Side chains at the interface of a nanobody and a bacterial cytoskeletal protein

The starting design is a nanobody modelled with all three of its binding loops, CDR1, CDR2 and CDR3, against a polymer-forming cytoskeletal protein from Bacillota.

The target sequence, possibly a single domain of that protein: MEEKRGNRQIQTVIGKETSFQGTISSTENIQIDGKQEGEITTKGTIIISETGEGQGTVHADNLFIAGALQGEAKITRKLEIFATGKFQGEAEMAIFIVEEGAGFHGTCQQNKK

The starting nanobody: QVQLVETGGGLVQPGGSLRLSCTASGFTDPIYRLHWVRQAPGKGLEWLSSIMVVLGVTSYADSVKGRFTISRDNAKNTLYLQMNSLQPDDTAVYFCARSDFGAAGGEYDYWGQGTQVTVSS

Structure prediction before any mutation:
């Protein structure tokens, strides 16, 4: 049975009071409420909530930033930075959405879908 | 089987208020947006408001900011639109819709049947 978008679950949560250094690899969605440093790779979506802070490299289908991310984002579909969100570094994506009030400092490259 | 059902429409006087409800069922992935979209008689679709379900982040069209409030009750899987200070120009069929969070803007993969709101003196 073919798996469609919208069928992935949040399987990994770095909690608000947690600081993690290392590599996370998953096929599912990942939510960062705390601090993560290192590399995250998933086939799904990475969500950095308002309390979340990331540093390093992320590879995902989609990335949503309401907190902070510094480093590299290599996103196959959508990168969205919400009004509270901040990104610094290099980003690749197919669809780039930046809400009013969001911070972006660095470079981006929009790729083909 | 994903389903969206709107209720709460009706007739209201100018300056009045209504609260629309949209009950969602059949969704398994929490990463999506829910939207309120309306269609006035003889006009196209107008996006009004959205909520990103997992983060609770809301957005509004300029035409309804300050008058309309989107919210969600996670326990009941129900989306709300509180509409205040309604005017005749708000007369429309109001739809609840869902978009896949990875979709390009303006793509809605599920729609409700719509509920009629009429603002008339």
């Amino acid at each position: 049975m073919e798996e469609k978008r919208g069928n992935r679950q949040i399987q990994t949560v770095i909690g608000k009071e947690t600081s993690f250094q290392g590599t996370i690899s998953s096929t599912e969605n990942i939510q960062i409420d705390g601090k993560q440093e290192g590399e995250i790779t998933t086939k799904g979506t990475i969500i950095i909530s308002e309390t979340g802070e990331g540093q390093g490299t992320v590879h995902a289908d989609n990335l949503f930033i309401a907190g902070a991310l510094q480093g590299e984002a290599k996103i196959t579909r959508k990168l969205e930075i919400f009004a509270t969100g901040k990104f610094q570094g290099e980003a690749e994506m197919a669809i780039f959405i930046v809400e009013e009030g969001a911070g972006f400092h660095g470079t981006c490259q929009q790729n083909k879908k | 089987q994903v389903q969206l059902v709107e209720t709460g429409g009706g007739l209201v006087q100018p300056g009045g208020s209504l609260r629309l409800s949209c009950t969602a069922s059949g969704f398994t992935d929490p990463i999506y947006r829910l939207h309120w979209v309306r269609q006035a008689p003889g006009k196209g679709l107008e996006w009004l408001s959205s909520i990103m379900v997992v983060l609770g982040v809301t957005s509004y069209a300029d035409s309804v900011k300050g008058r309309f409030t989107i919210s969600r009750d996670n326990a009941k899987n129900t989306l709300y639109l509180q509409m205040n200070s309604l005017q005749p120009d708000d007369t429309a069929v109001y739809f609840c819709a869902r978009s896949d969070f990875g979709a390009a803007g303006g793509e809605y993969d599920y729609w409700g049947q719509g509920t009629q709101v009429t603002v008339s003196s």

Residues are numbered sequentially along each chain, without an antibody numbering scheme. In CDR1, Thr28, Asp29 and Pro30 lie along the target loop running from Gly6 to Ile10, while Ile31 rests on the target's strand residues Asn29, Thr45, Ile47 and Phe64. CDR2 places Met52, Val54, Leu55 and Val57 over a hydrophobic patch formed by the target's Ile47, Phe64 and Phe82. In CDR3, Phe101 reaches the same patch, and residues 101 to 103 make backbone hydrogen bonds to the target's Arg77 and Lys78.

All structures and outcomes here are computed predictions, untested by experiment.

What happens when leucine 55 in CDR2 is changed to glycine? The replacement is predicted to impair binding. Leu55 lies against the target's Ile47, Ser49 and Phe82, and glycine has no side chain to cover them. Lost hydrophobic contact is a plausible cause, though the variant cannot be placed reliably on the target. Leucine stays.

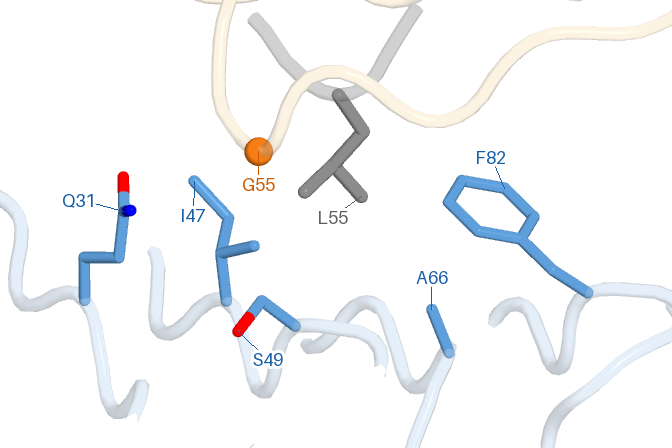
Leucine 55 to glycine, with the old side chain in gray, the new residue in orange and target residues, including Ile47, Ser49 and Phe82, in blue. Here and below, any dashes link polar atoms that lie close in one sampled model; the text goes by what most predictions agree on, which may be fewer bonds.

How does glycine 102 to tryptophan, in CDR3, fare? It is inferior to the starting design by the score. Gly102 makes a backbone hydrogen bond to the target's Arg77, and a large indole ring may be hard to fit into that arrangement. The variant's position is too uncertain to assign new contacts, and glycine is retained.

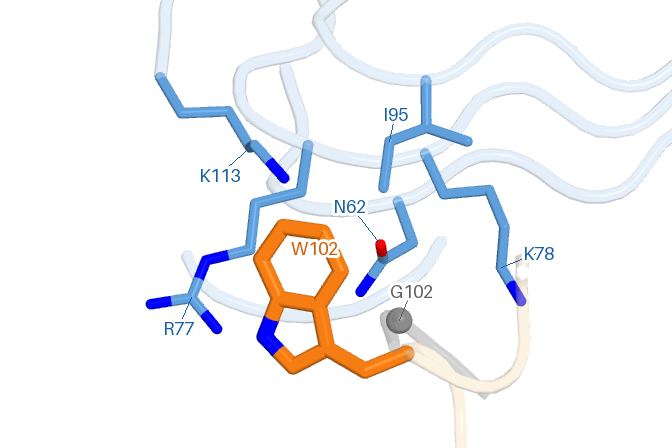
Glycine 102 to tryptophan, shown with the target's Asn62, Arg77 and Lys78.

What about proline 30 to tryptophan, in CDR1? The calculation disfavors it, so the starting design remains the best so far. The compact ring of Pro30 touches the target's Ile10, whereas the tryptophan variant has no dependable binding geometry. Its bulk may keep CDR1 from lying close to the target loop.

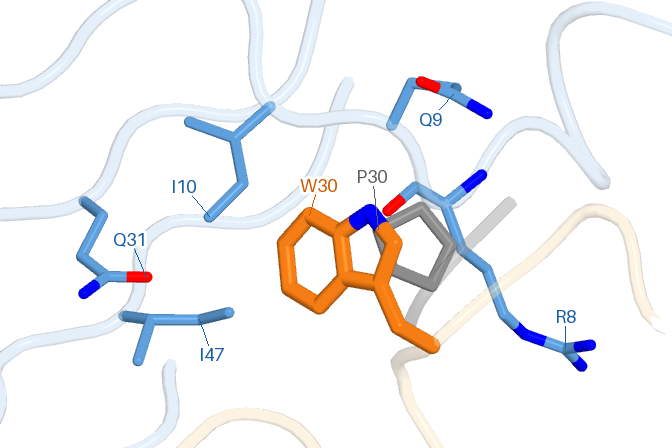
Proline 30 to tryptophan, with the target's Arg8, Gln9 and Ile10.

How does proline 30 to aspartate compare? This replacement is predicted to improve binding and is carried forward. Asp30 keeps the contact with the target's Ile10, adds one with Gln9, and forms hydrogen bonds to the Ile10 backbone and to the target's Asn29. The binder's Thr28 and Val54 also gain contacts, with the target's Asn7 and Ile10 respectively. A short carboxylate seems to suit this site because it accepts hydrogen bonds that neither the proline nor the tryptophan side chain can.

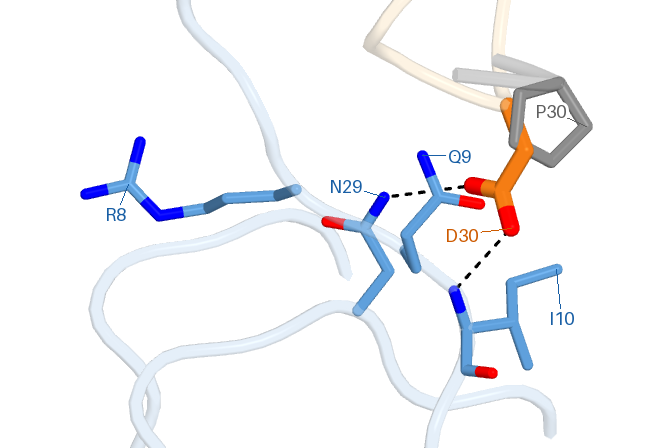
Proline 30 to aspartate, with the target's Gln9, Ile10 and Asn29.

Does changing alanine 103 to serine in CDR3 matter? The score is essentially unchanged, and alanine stays. In the best design so far, Ala103 only grazes the target's Lys78. Ser103 makes a backbone hydrogen bond to it, but the binder's Met52 loses contact with the target's Phe64, so gain and loss may cancel.

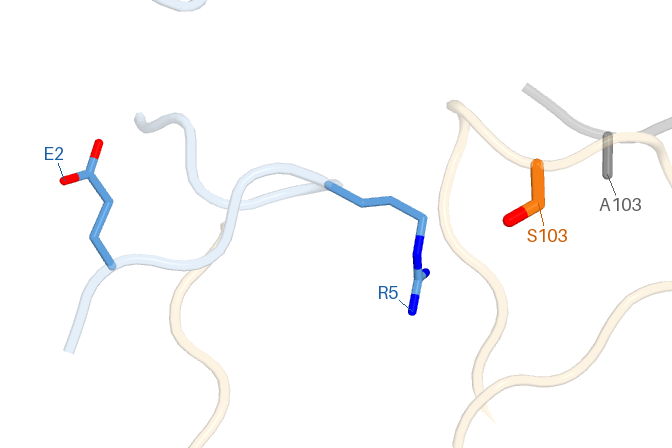
Alanine 103 to serine, with the target's Glu2 and Arg5.

What follows from changing phenylalanine 101 to proline in CDR3? The variant is far superior by the score and becomes the best design so far. In the preceding design, Phe101 simply leans on the target's Phe64. Pro101 preserves that contact and adds a backbone hydrogen bond to the target's Lys78, while neighboring Gly102 regains its bond to the target's Arg77. The binder's Ile31 no longer reaches Phe64. Because proline restricts backbone rotation, it may hold CDR3 in a shape suited to these hydrogen bonds.

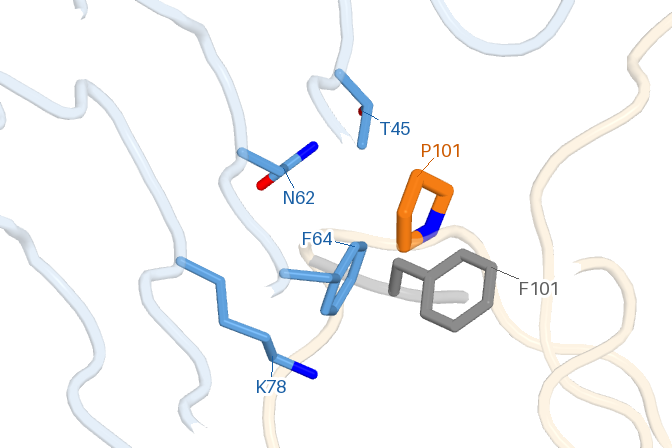
Phenylalanine 101 to proline, with the target's Asn62, Phe64 and Lys78.

And if proline 101 is then changed to leucine? The calculation strongly disfavors this, and proline is kept. Leu101 meets the target's Phe64 and makes a backbone hydrogen bond to its Lys78, just as proline does. The contacts therefore do not explain the difference, although a more flexible loop could.

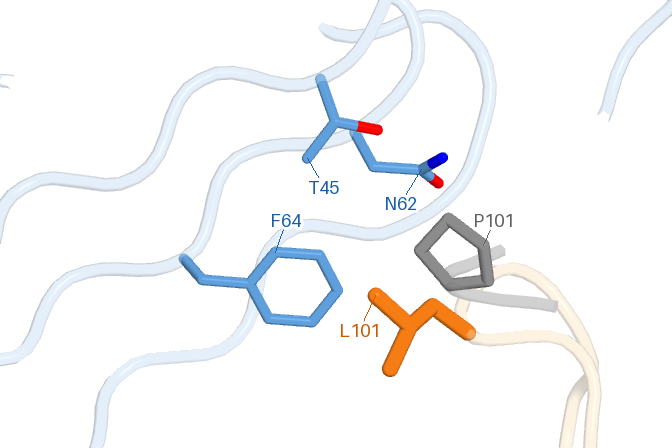
Proline 101 to leucine, with the target's Thr45, Asn62 and Phe64.

What does alanine 103 to proline do, further along CDR3? It is predicted to impair binding severely, so alanine remains. Ala103 by now makes a backbone hydrogen bond to the target's Lys78. Pro103 touches the target's Ile97 instead, and the bond from Gly102 to the target's Arg77 also disappears. Unlike alanine and serine, proline lacks a backbone NH and allows few backbone angles, either of which could disrupt this stretch.

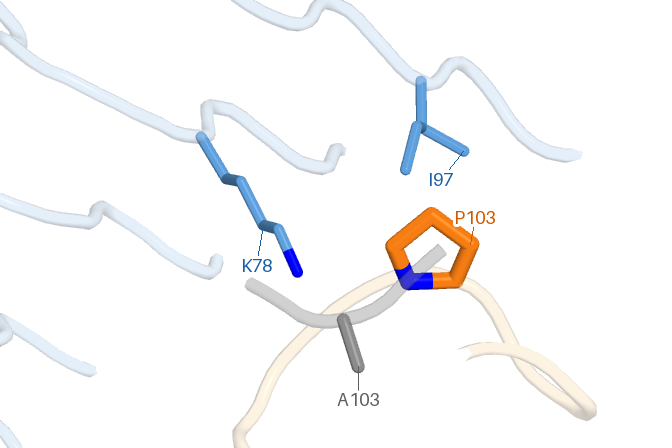
Alanine 103 to proline, with the old binder laid onto the new pose beside the target's Lys78 and Ile97.

How does the design respond to glycine 102 to glutamate? The result is far inferior by the score and is set aside. Glu102 retains the backbone bond to the target's Arg77, hydrogen bonds to its Thr45 and touches its Phe64, but the nanobody shifts. The binder's Asp29 and Ile31 gain interactions with the target's Arg8, while Asp30 loses its hydrogen bond to the target's Asn29 and Asp100 of CDR3 loses a salt bridge to Arg77. Making room for the side chain appears to cost more than the new contacts return.

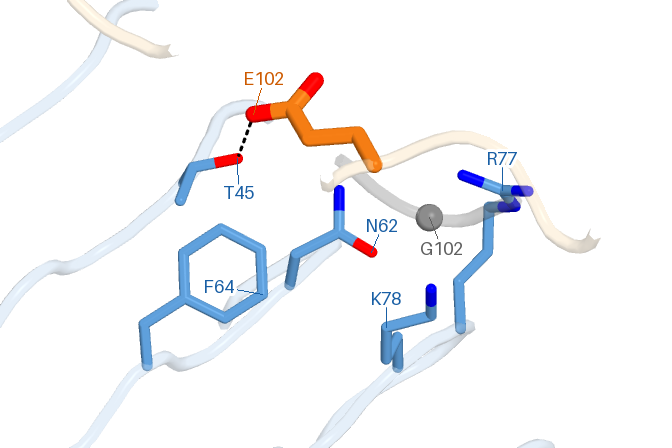
Glycine 102 to glutamate, with the target's Thr45, Phe64 and Arg77.

Turning to CDR2, what is the effect of valine 54 to proline? The calculation has no clear preference, so valine stays. Both residues rest on the target's Ile47, and their similarly small, nonpolar side chains seem to serve about equally well.

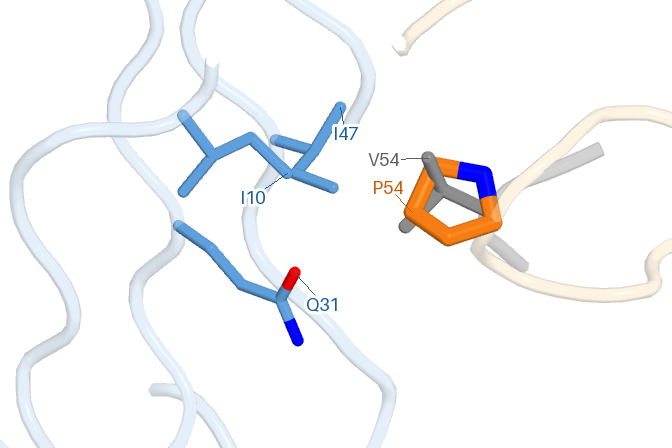
Valine 54 to proline, with the target's Ile10, Gln31 and Ile47.

Where does proline 101 to valine leave the design? It is inferior by the score, and Pro101 is retained. Valine keeps both the contact with the target's Phe64 and the backbone bond to its Lys78, so again the contacts offer no explanation. With phenylalanine, leucine and valine all behind proline, backbone constraint looks more important here than hydrophobic bulk.

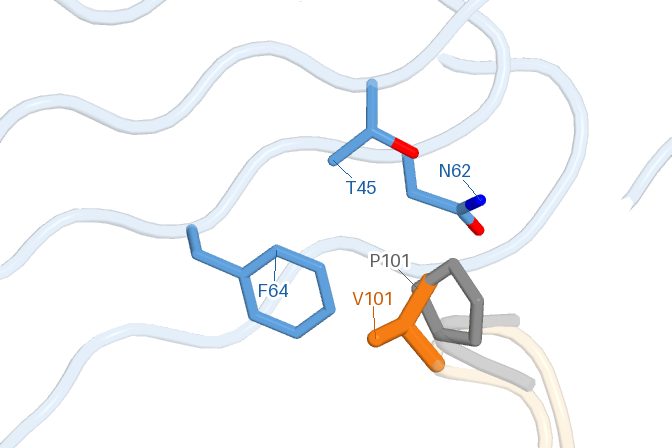
Proline 101 to valine, with the target's Thr45, Asn62 and Phe64.

What if valine 54 is changed to leucine? This is predicted to impair binding and is not carried forward. Leu54 still touches the target's Ile47, but over in CDR1, Asp30 loses its hydrogen bond to the target's Asn29. Leucine extends further than valine or proline and may nudge the neighboring part of the interface out of alignment.

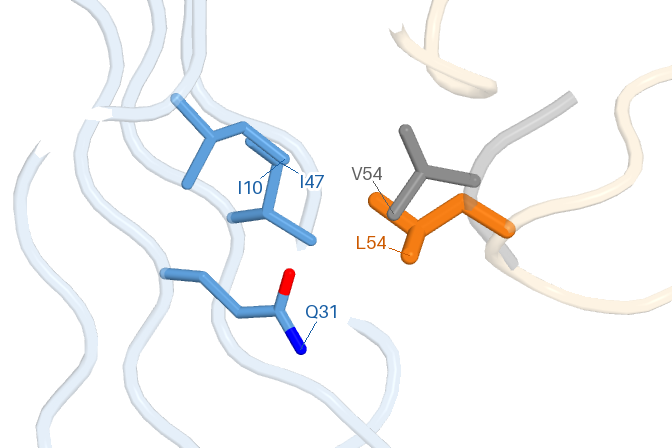
Valine 54 to leucine, with the target's Ile10, Gln31 and Ile47.

How does glycine 102 to tyrosine turn out? It is heavily disfavored by the calculation, and glycine stays. Tyr102 spreads across the target's Gly6, Asn7, Arg8, Thr45, Asn62 and Phe64, hydrogen bonding to Thr45 and the Asn7 backbone, but it gives up the bond to the target's Arg77. The nanobody moves: its Ile31 leaves the target's Thr45 and engages Arg8, and its Asp30 loses the bond to the target's Asn29. Together with tryptophan and glutamate, this suggests that a large side chain here unsettles the fit, however extensive its own contacts.

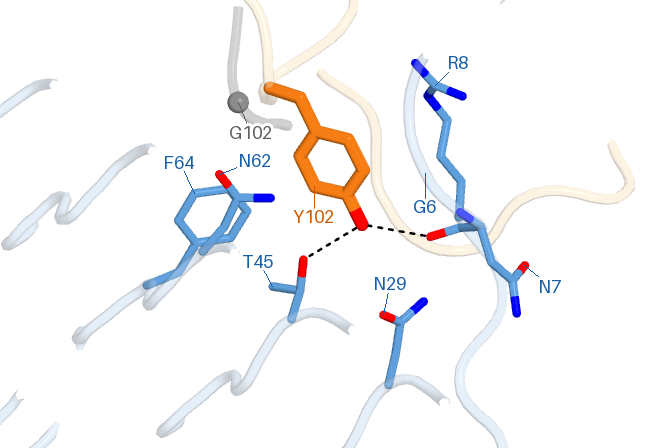
Glycine 102 to tyrosine, with the target's Asn7, Arg8, Thr45 and Phe64.

In CDR1, what comes of aspartate 29 to tryptophan? Predicted binding is about the same, and aspartate is kept. Asp29 touches the target's Gly6 and Asn7, whereas Trp29 finds no lasting partner. The binder's Thr28 and Asp30 lose backbone hydrogen bonds to the target loop, perhaps offset as its Arg33 gains a salt bridge to the target's Glu99 and its Met52 reaches the target's Phe82.

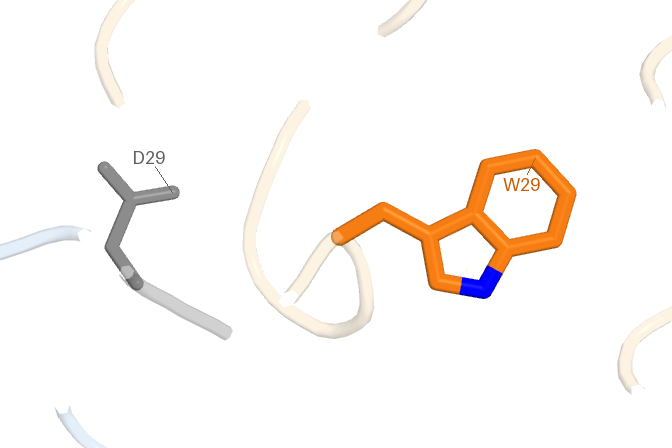
Aspartate 29 to tryptophan, with the old binder laid onto the new pose and no target residue near enough to draw.

What about isoleucine 31 to asparagine, in the same loop? By the score this variant is far inferior, so isoleucine remains. Ile31 nestles among the target's Ile10, Asn29, Thr45 and Ile47, of which Asn31 keeps only the isoleucines. CDR1 also rearranges, with Asp29 moving onto the target's Gln9 and Ile10 while the binder's Thr28 and Asp30 lose backbone hydrogen bonds. A polar amide is probably a poor substitute for a branched hydrocarbon against this partly nonpolar surface.

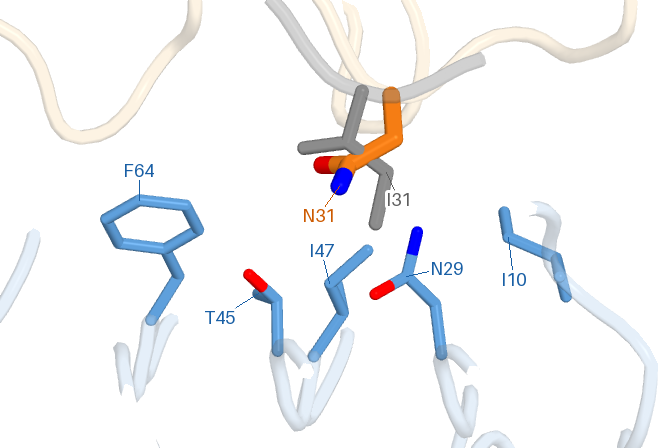
Isoleucine 31 to asparagine, with the target's Ile10, Asn29, Thr45 and Ile47.

Does arginine 33 to methionine, also in CDR1, make a difference? The two are about level by the score, and arginine stays. Arg33 forms a salt bridge with the target's Glu80 but also sits near the like charge of its Lys78. Met33 makes no consistent target contact, so attraction and repulsion vanish together and may balance out. Meanwhile, the binder's Met52 and Pro101 pick up contacts with the target's Phe82 and Asn62 respectively.

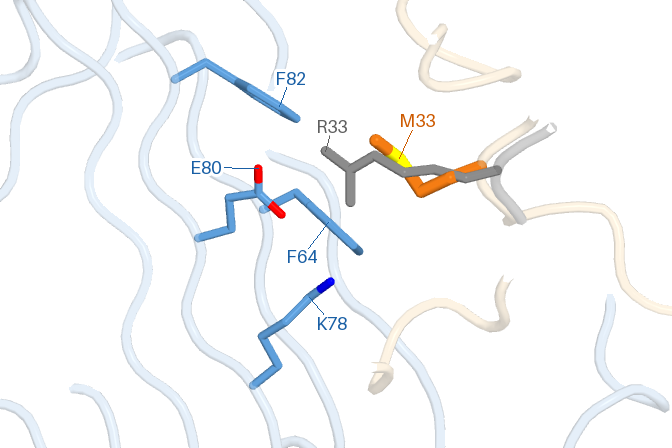
Arginine 33 to methionine, with the target's Lys78, Glu80 and Phe82.

What happens with methionine 52 to phenylalanine, in CDR2? The calculation favors it, making this the best design so far. Met52 touches the target's Ile47 and Phe64, and Phe52 covers both while extending to the target's Phe82. The binder's Asp29 also gains a hydrogen bond to the target's Asn29. A broad, rigid ring plausibly matches this aromatic patch better than a flexible chain.

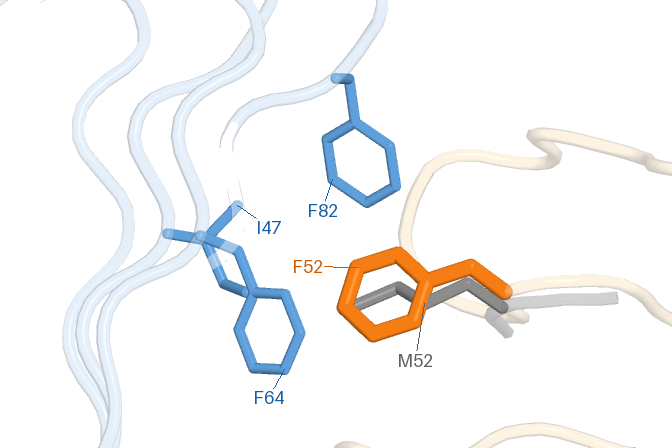
Methionine 52 to phenylalanine, with the target's Ile47, Phe64 and Phe82.

How does phenylalanine 52 to isoleucine compare? It is predicted to impair binding greatly, and phenylalanine is retained. Ile52 keeps the target's Phe82 but loses its Ile47 and Phe64. Although the binder's Ile31 and Val54 gain nonpolar contacts, its Asp29 and Pro101 lose their hydrogen bonds to the target's Asn29 and Lys78. Hydrophobicity alone seems insufficient without the reach to span the patch.

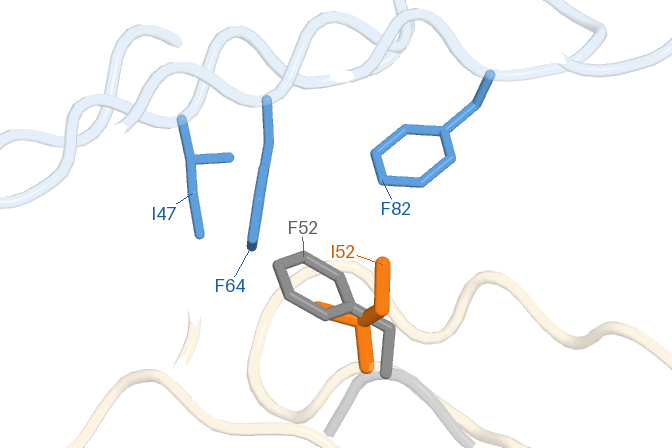
Phenylalanine 52 to isoleucine, with the target's Ile47, Phe64 and Phe82.

The best design overall combines proline 30 to aspartate, methionine 52 to phenylalanine and phenylalanine 101 to proline. It is far superior to the start by the score, and its interface is predicted with confidence.

Its sequence: QVQLVETGGGLVQPGGSLRLSCTASGFTDDIYRLHWVRQAPGKGLEWLSSIFVVLGVTSYADSVKGRFTISRDNAKNTLYLQMNSLQPDDTAVYFCARSDPGAAGGEYDYWGQGTQVTVSS

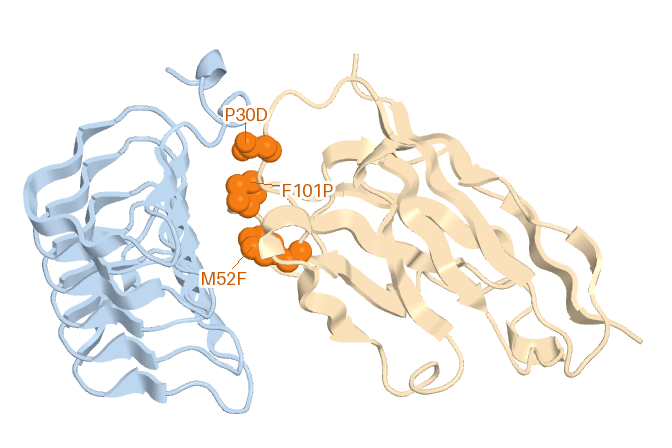
The whole final complex, with the target in pale blue, the binder in pale orange and the side chains that differ from the start as orange spheres.

For this target, the predictions favor a binder that covers the hydrophobic patch and makes hydrogen bonds around it. Over the target's Ile47, Phe64 and Phe82, they prefer an aromatic ring at binder position 52, a compact nonpolar residue at 54 and leucine over glycine at 55. In CDR1, they favor a short hydrogen bond acceptor at 30, facing the target's Ile10 backbone and Asn29, followed by hydrophobic isoleucine at 31. In CDR3, they favor proline at 101, glycine at 102 and alanine or serine at 103, which present the loop's backbone to the target's Arg77 and Lys78. Binder positions 29 and 33 appear more tolerant, though each has only a single replacement as evidence.

The predictions argue against bulky side chains at binder positions 30 and 102, a polar residue at 31, a short branched one at 52 and a longer one at 54. They also disfavor removing proline from 101 or introducing it at 103, which suggests that the shape of the CDR3 backbone needs as much care as the side chains it carries.